Client: Which surface does this minibinder cover on its target, bacterial N5-carboxyaminoimidazole ribonucleotide mutase?

The target sequence is: MAKPASGSRETPRAGAGGAGARGQAGKRGKPVVGVLYGSTSDEPVIKECLQVLERFGVPYEAAVLSAHRMPEKTAAYARGARKRGLRVIVCGAGMAAHLPGVVASLTTLPVIGIPLCGSALEGVDALFSMVQMPAGVPVATVAVGKAGAKNAGVLAAQILALSDPALARRVEELKSRLEGGEKL

The starting binder, 89 residues long, is: QSLEEYLDLKEWSYEEARSAKGLAIVAYKLLIHNNLKDKAFLMGMYKAAVAAGDKKLAKAIKDAIDHVMKMYGENKVGLKKVQAELAAM

Co-folded model of the target and the binder:
Amino acid sequence: MAKPASGSRETPRAGAGGAGARGQAGKRGKPVVGVLYGSTSDEPVIKECLQVLERFGVPYEAAVLSAHRMPEKTAAYARGARKRGLRVIVCGAGMAAHLPGVVASLTTLPVIGIPLCGSALEGVDALFSMVQMPAGVPVATVAVGKAGAKNAGVLAAQILALSDPALARRVEELKSRLEGGEKL
Amino acid sequence: QSLEEYLDLKEWSYEEARSAKGLAIVAYKLLIHNNLKDKAFLMGMYKAAVAAGDKKLAKAIKDAIDHVMKMYGENKVGLKKVQAELAAM
């Protein structure tokens, strides 16, 4: 088995200017966004969020975690996320799963929730359960399904762009393209 | 370190494992609380659907309530399990 050439033990810093190195970032860079979801069956919706993050050059990681079935792993993820360099956590969840709420209660990072359709109520149930967090423990909830997943990616990029001028320019470029009629 | 390796419990110290179980108890209590809130919300929707004579909607809501109550029961079992595991440490 061939070893990677070089540097894999060290965490190289992409250079000054930031924008060039991040322009090719994907899930293999040092992640700054964590994307969690409860089942591989959610992946068609979750991929829409990941594609938006890729378009912005935002490094991310993605994992299947269930607060219900894997509470220790979920807690460890949420508690350790900031220390590992994450800045935003995106969680997709259906009715009663409450992954975003559990994560939000255990981290100081902003949590964006994507309500997932899984019943004859077409995701209204997931939406309501997700937004009903007690004061002090918010989940920033987007629309049900794929449109929401895309906007979760945009919102994560907007949050990061507050401290990343190159990313802020890419967000501005997206807005201009939307004004010109491009669909996201 | 891959995310899967980071989350593999085999590399956790005793204190990290103990802390994670304590946080899992908090998570289960939150899940149980939210399941009861979900039920209360859905019961209100159910009453409205019945009053409107919408049998399809009423059935869909009843199925959602049943799912919530199944999750609630499973979360109570999970809570007891983690509490016992922590106490045995």
């Amino acid at each position: 088995m061939a070893k990677p050439a070089s540097g894999s033990r060290e965490t190289p810093r992409a250079g000054a200017g930031g924008a060039g190195a991040r322009g090719q970032a994907g899930k293999r860079g040092k992640p700054v966004v964590g994307v969690l979801y409860g089942s591989t069956s959610d992946e068609p919706v979750i991929k829409e969020c990941l594609q938006v993050l890729e378009r912005f050059g935002v490094p991310y990681e993605a994992a299947v975690l269930s607060a219900h079935r894997m509470p220790e792993k979920t807690a460890a993820y949420a508690r350790g996320a900031r220390k590992r360099g994450l800045r935003v956590i995106v969680c997709g969840a259906g009715m009663a799963a409450h992954l975003p709420g559990v994560v939000a209660s255990l981290t100081t990072l902003p949590v964006i929730g994507i309500p997932l359709c899984g019943s004859a109520l077409e995701g209204v149930d997931a939406l309501f359960s997700m937004v009903q967090m007690p004061a002090g423990v918010p989940v920033a909830t987007v629309a049900v399904g794929k449109a929401g997943a895309k906007n979760a990616g945009v919102l994560a990029a907007q949050i990061l762009a507050l401290s990343d001028p190159a990313l802020a320019r890419r967000v501005e470029e997206l807005k201009s393209r939307l004004e010109g009629g491009e669909k996201l | 370190q891959s995310l899967e390796e980071y989350l593999d419990l085999k590399e956790w110290s005793y204190e990290e494992a103990r802390s994670a179980k304590g946080l899992a108890i908090v998570a289960y209590k939150l899940l149980i609380h939210n399941n009861l809130k979900d039920k209360a919300f859905l019961m209100g929707m159910y009453k409205a659907a019945v009053a409107a004579g919408d049998k399809k909607l009423a059935k869909a809501i009843k199925d959602a309530i049943d799912h919530v109550m199944k999750m609630y029961g499973e979360n109570k079992v999970g809570l007891k399990k983690v509490q016992a595991e922590l106490a045995a440490m």

Consultant: It covers the target helix from P71 to R84, the neighbouring strand and loop from E61 to H68, and a patch including M95, H98, V102 and F128. The binder's second helix runs across this surface, with the first and third adding contacts. All structures and binding effects here are computed predictions, not experimental measurements. Each mutant is compared with the template, the best design so far.

Client: What happens with K21Y in the binder's second helix, together with A64M in its third?

Consultant: This mutant is a poorer predicted binder. In the template, binder K21 forms a salt bridge with target E72, while A64 only grazes target L121 and D125. The mutant cannot be placed reliably, so its contacts are unknown. Losing the charge pair is a plausible cause, but the swaps cannot be judged separately.

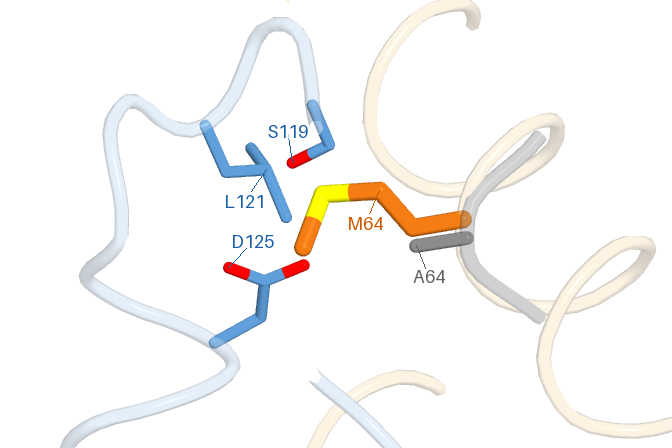
A64M overlaid on the template's pose, with the old side chain gray, the new one orange, and target S119, L121 and D125 blue. These views use one predicted model apiece and draw its polar contacts as dashes; only those that persist from model to model count as bonds in the text.

Client: How about Y6D, in the first helix?

Consultant: It is expected to hurt. The binder's tyrosine lies against target R84. Aspartate might seem a natural partner for arginine, but no dependable bound arrangement emerges. The broad ring probably offers a surface that a short, charged side chain cannot replace.

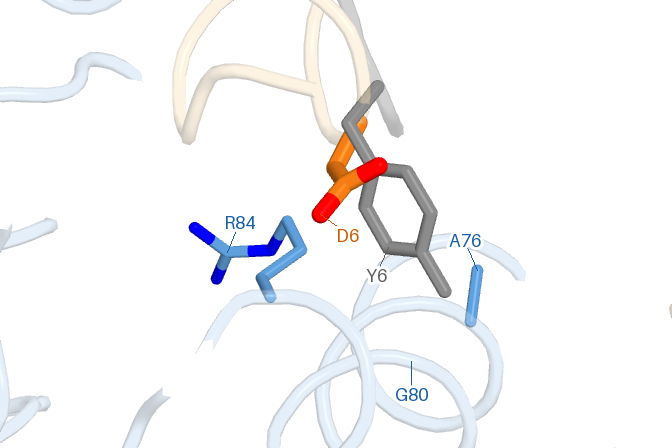
Y6D beside target A76, G80 and R84.

Client: And L31M, in the second helix?

Consultant: The modelled interface improves, and this becomes the template. Leucine contacts target A67, H98 and V102; methionine contacts A67, H68 and V102. The binder shifts, bringing its Y28 against target H68 while its E74 loses hold of that histidine. A longer, unbranched side chain may fit this partly nonpolar site more easily.

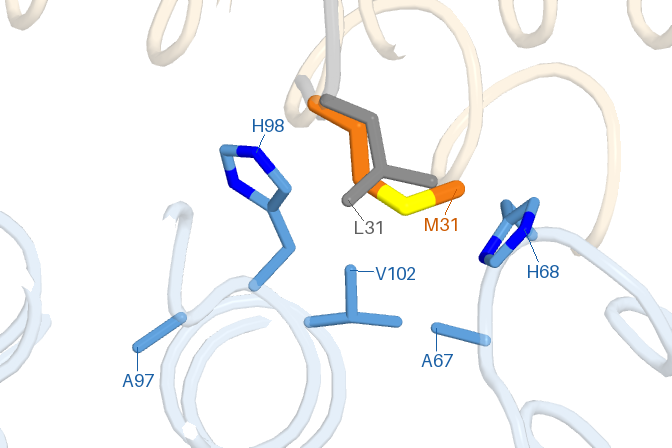
L31M among target A67, H68, H98 and V102.

Client: What does I61S do in the third helix?

Consultant: It is predicted to be very harmful. Binder I61 only brushes target L121, so its contacts do not explain the loss, and the mutant has no reliable placement. Isoleucine may support the binder's own fold in a way that small, polar serine cannot.

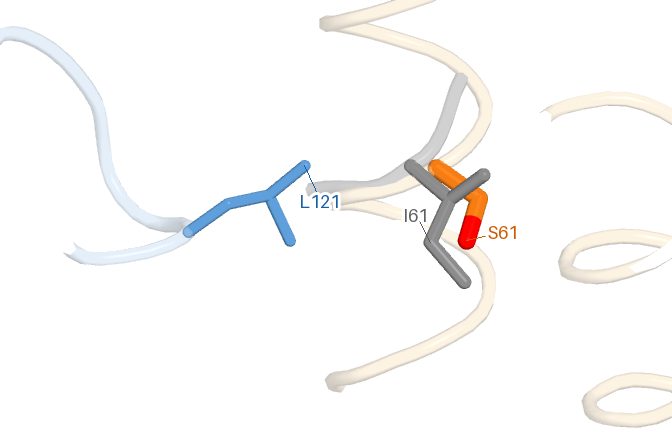
I61S overlaid on the template's pose, near target L121.

Client: What about A24V, in the second helix?

Consultant: The modelled interface deteriorates sharply. Binder A24 sits against target P71 and E72, and with valine the bound arrangement becomes uncertain. There is probably little room here, and valine's branched side chain also suits a helix less well.

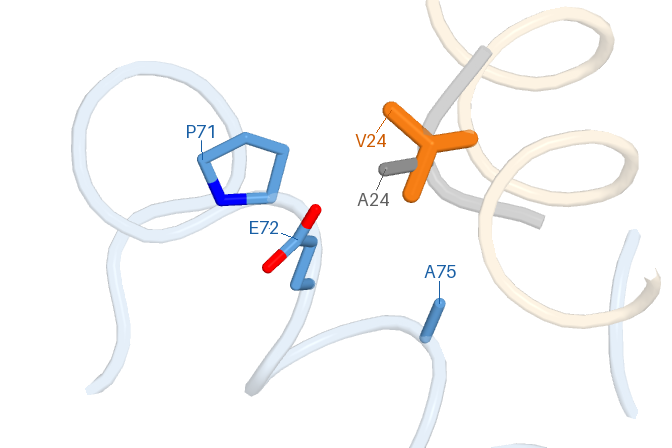
A24V facing target P71, E72 and A75.

Client: Further along that helix, how does N34M fare?

Consultant: It gives a better predicted binder and is carried forward. Asparagine contacts target H98; methionine keeps that contact and reaches target M133. The binder also shifts, and its L9 meets target K73. The added nonpolar reach seems to suit this patch.

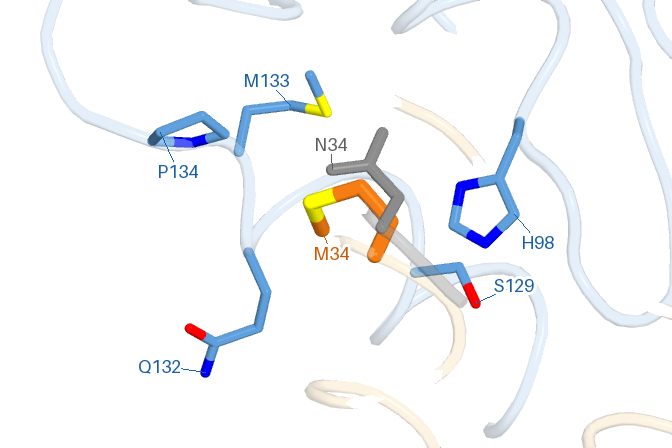
N34M with target H98, Q132 and M133.

Client: Suppose A20K in the second helix comes with N75T in the third?

Consultant: The pair is expected to hurt. Binder K20 adds a salt bridge to the existing contact with target E72, and T75 hydrogen-bonds to target H68, which asparagine only skims. Other gains include a salt bridge from binder D8 to target K73. However, binder Y6 loses its hydrogen bond to the backbone of target A76, and binder L9 and K21 lose their packing against target K73 and E72, respectively. Those losses may outweigh the gains, though neither swap can be blamed alone.

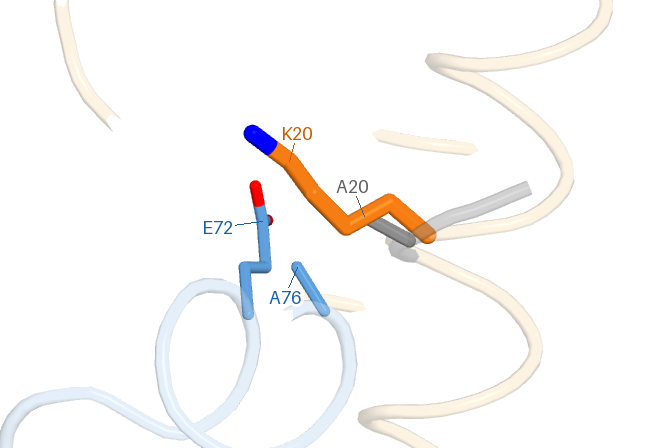
A20K next to target E72 and A76.

Client: What of E16K with G22E, both in the second helix?

Consultant: Together they are predicted to be helpful, and both enter the template. Binder E16 contacts target K3, whereas K16 has no lasting partner, and position 22 has none before or after. The contacts do not explain the gain. Replacing glycine might steady the helix, but either swap could be responsible.

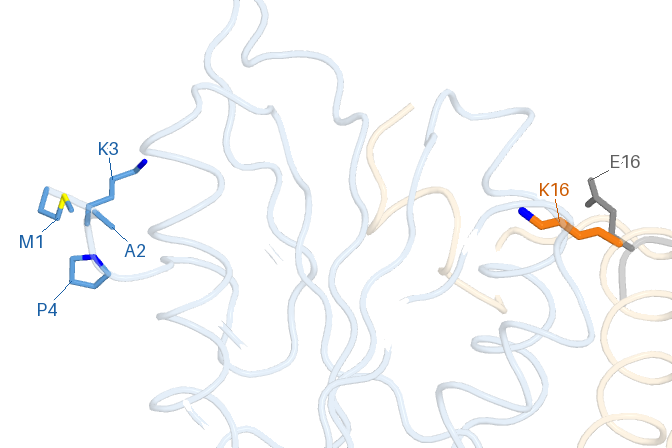
E16K near target M1, A2, K3 and P4.

Client: How does D38R, in the same helix, compare?

Consultant: It is a poorer predicted binder. Binder D38 hydrogen-bonds to target H98 and S129. Arginine keeps the S129 bond, bonds to the backbone of target M95 and forms a salt bridge with target D125, while binder N35 takes over bonding to H98. Despite these new links, compact aspartate may fit better, perhaps because a long, flexible side chain is costly to hold still.

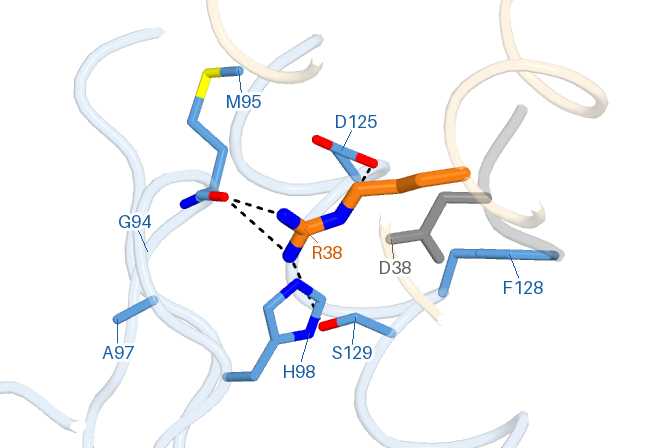
D38R among target M95, H98, D125 and S129.

Client: And V26A, also in the second helix?

Consultant: That is expected to hurt badly. Valine lightly touches target L106, alanine has no steady contact, and binder W12 loses its contact with target E72. Such modest changes hardly account for the effect, so valine may also brace the binder's own helices.

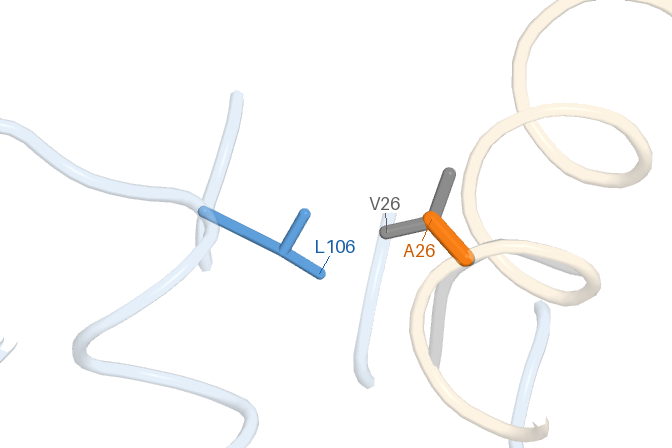
V26A beside target L106.

Client: What does V68I do in the third helix?

Consultant: It is predicted to be harmless, with no clear benefit, so the template stays. Valine just grazes target A96, and isoleucine makes no lasting contact. This position seems to contribute little directly to the interface.

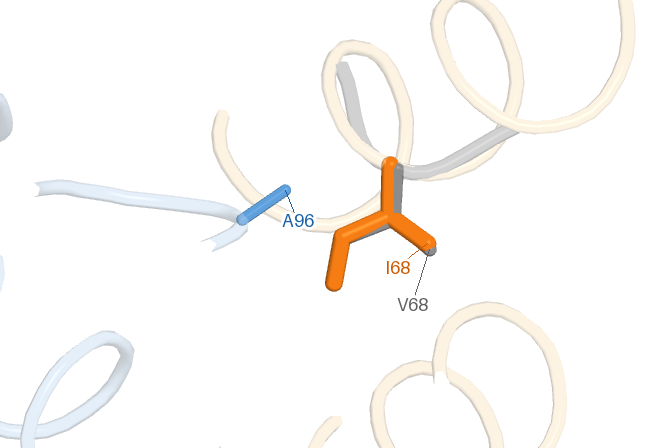
V68I near target A96.

Client: Back in the second helix, what about M34S?

Consultant: This mutant is a far poorer predicted binder. In the current template, binder M34 lies against target H98 and Q132, while serine retains only H98. Both serine and asparagine fare worse than methionine, suggesting that length and nonpolar surface matter here.

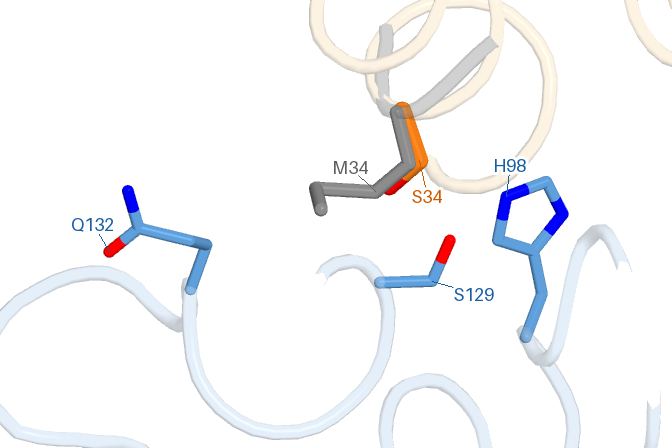
M34S with target H98, S129 and Q132.

Client: How does L23G, in that helix, turn out?

Consultant: The modelled interface improves, and the swap is kept. Leucine rests on target A75 and R79; glycine only skims those and L106. Elsewhere, the backbone of binder S19 gains a hydrogen bond to target R79, and binder V26 and L30 settle against target L106 and G101, respectively. Binder Y28 loses its bond to the backbone of target H68. Removing bulk may let the helix sit closer, outweighing glycine's usual cost to helix stability.

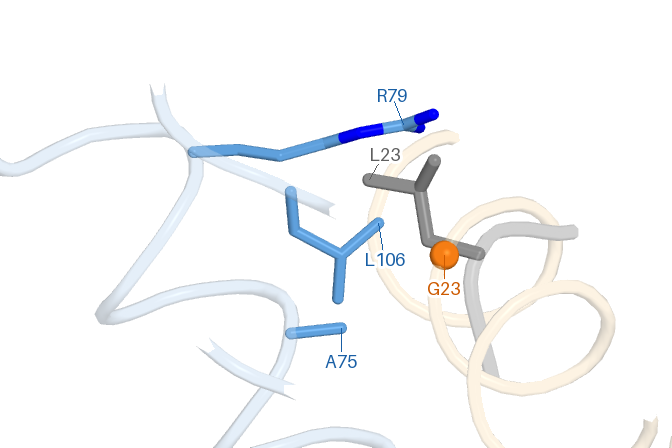
L23G facing target A75, R79 and L106.

Client: What about A20Y, a turn earlier?

Consultant: It is predicted to be harmful. Alanine contacts target E72, whereas tyrosine lies on target A76, which binder Y6 now also meets. A small residue may sit better here, which would also fit the paired mutant containing A20K.

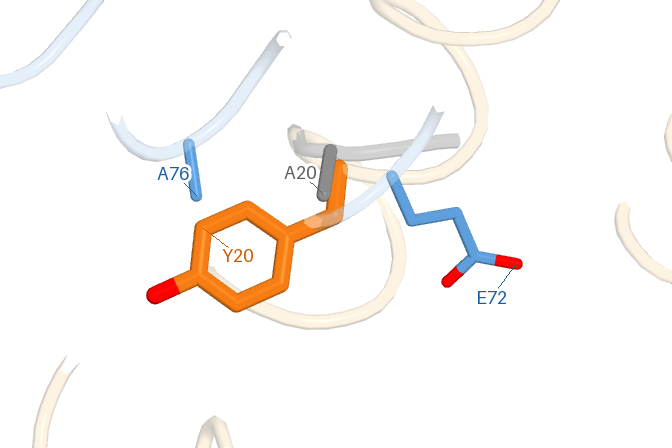
A20Y next to target E72 and A76.

Client: And L9P, in the loop after the first helix?

Consultant: It is expected to help, and it joins the template. Both leucine and proline rest against target K73, so the contacts offer no explanation. Proline restricts the backbone and may hold the loop in a suitable shape.

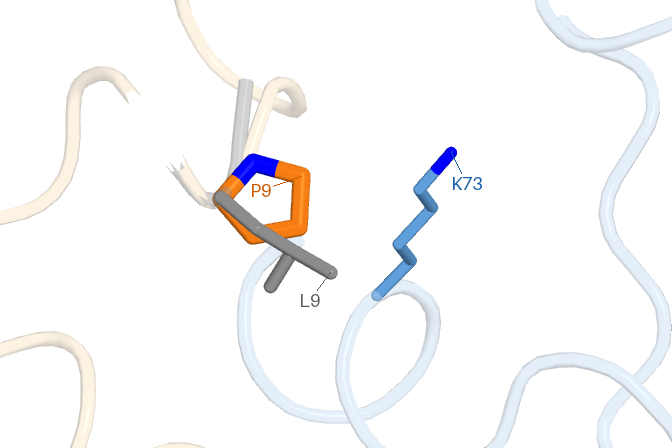
L9P beside target K73.

Client: What happens with L3Y in the first helix plus M31L in the second?

Consultant: The modelled interface deteriorates greatly. Binder L3 contacts target E61 and Y77; tyrosine keeps E61, trades Y77 for A62 and A63, and hydrogen-bonds to the A62 backbone. At position 31, leucine keeps target H98 and V102 but loses A67 and H68. Binder L7 gains contacts with target K73 and A76, yet binder K37 leaves target F128, and binder F41 and M45 leave target V124. Reversing L31M probably contributes, but the effect of L3Y alone is unknown.

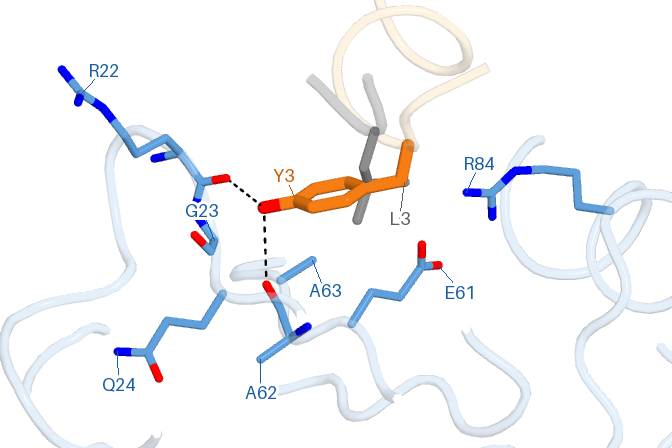
L3Y with target E61, A62, A63 and R84.

Client: How about E74Q, in the third helix?

Consultant: Predicted binding is essentially unchanged, so the template stays. Binder E74 is by now back against target H68 and hydrogen-bonded to it, and glutamine does the same. The negative charge appears dispensable.

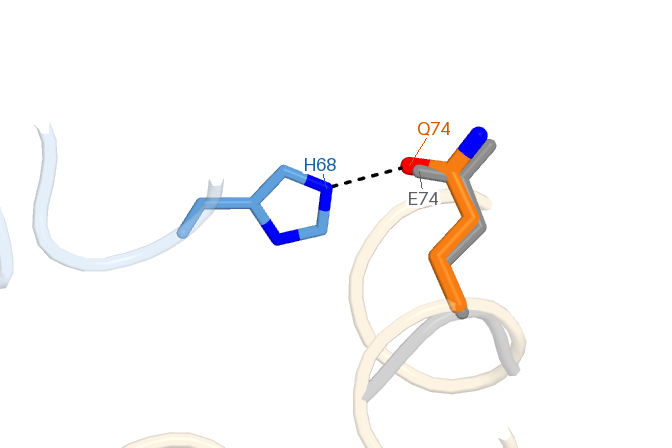
E74Q beside target H68.

Client: Which design comes out best overall?

Consultant: The template carrying L9P, E16K, G22E, L23G, L31M and N34M. It is a far better predicted binder than the start, and its interface is modelled with confidence.

Its sequence is: QSLEEYLDPKEWSYEKARSAKEGAIVAYKLMIHMNLKDKAFLMGMYKAAVAAGDKKLAKAIKDAIDHVMKMYGENKVGLKKVQAELAAM

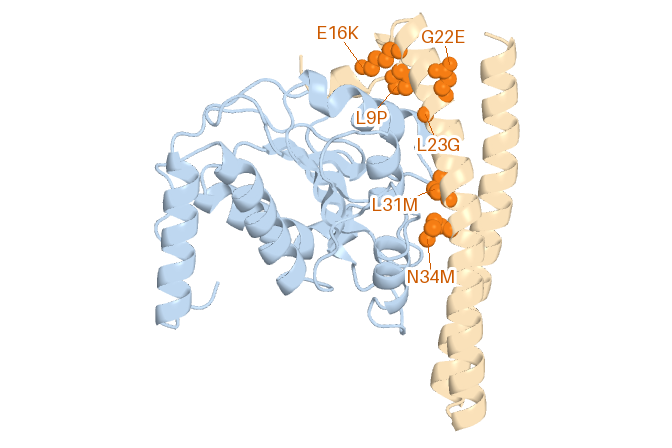
The whole final complex, with the target pale blue, the binder pale orange and side chains that differ from the start as orange spheres.

Client: So what does this target want from a binder?

Consultant: The predictions favor a close-fitting second helix with long, flexible, nonpolar side chains at positions 31 and 34: methionine against target A67, H68, H98 and V102, and methionine against target H98 and Q132. They favor small residues at binder positions 20, 23 and 24, facing the target helix from P71 to R79, and aspartate at 38 for hydrogen bonds to target H98 and S129. Around these, they favor binder Y6 against target R84, proline at loop position 9 and, less certainly, binder K21 paired with target E72. Binder position 68 tolerates valine or isoleucine, and 74 glutamate or glutamine.

They argue against adding bulk where the helices meet, shortening binder M34, or trimming binder V26 and I61 just because their target contacts look slight. An extra salt bridge or hydrogen bond does not by itself make a better predicted binder.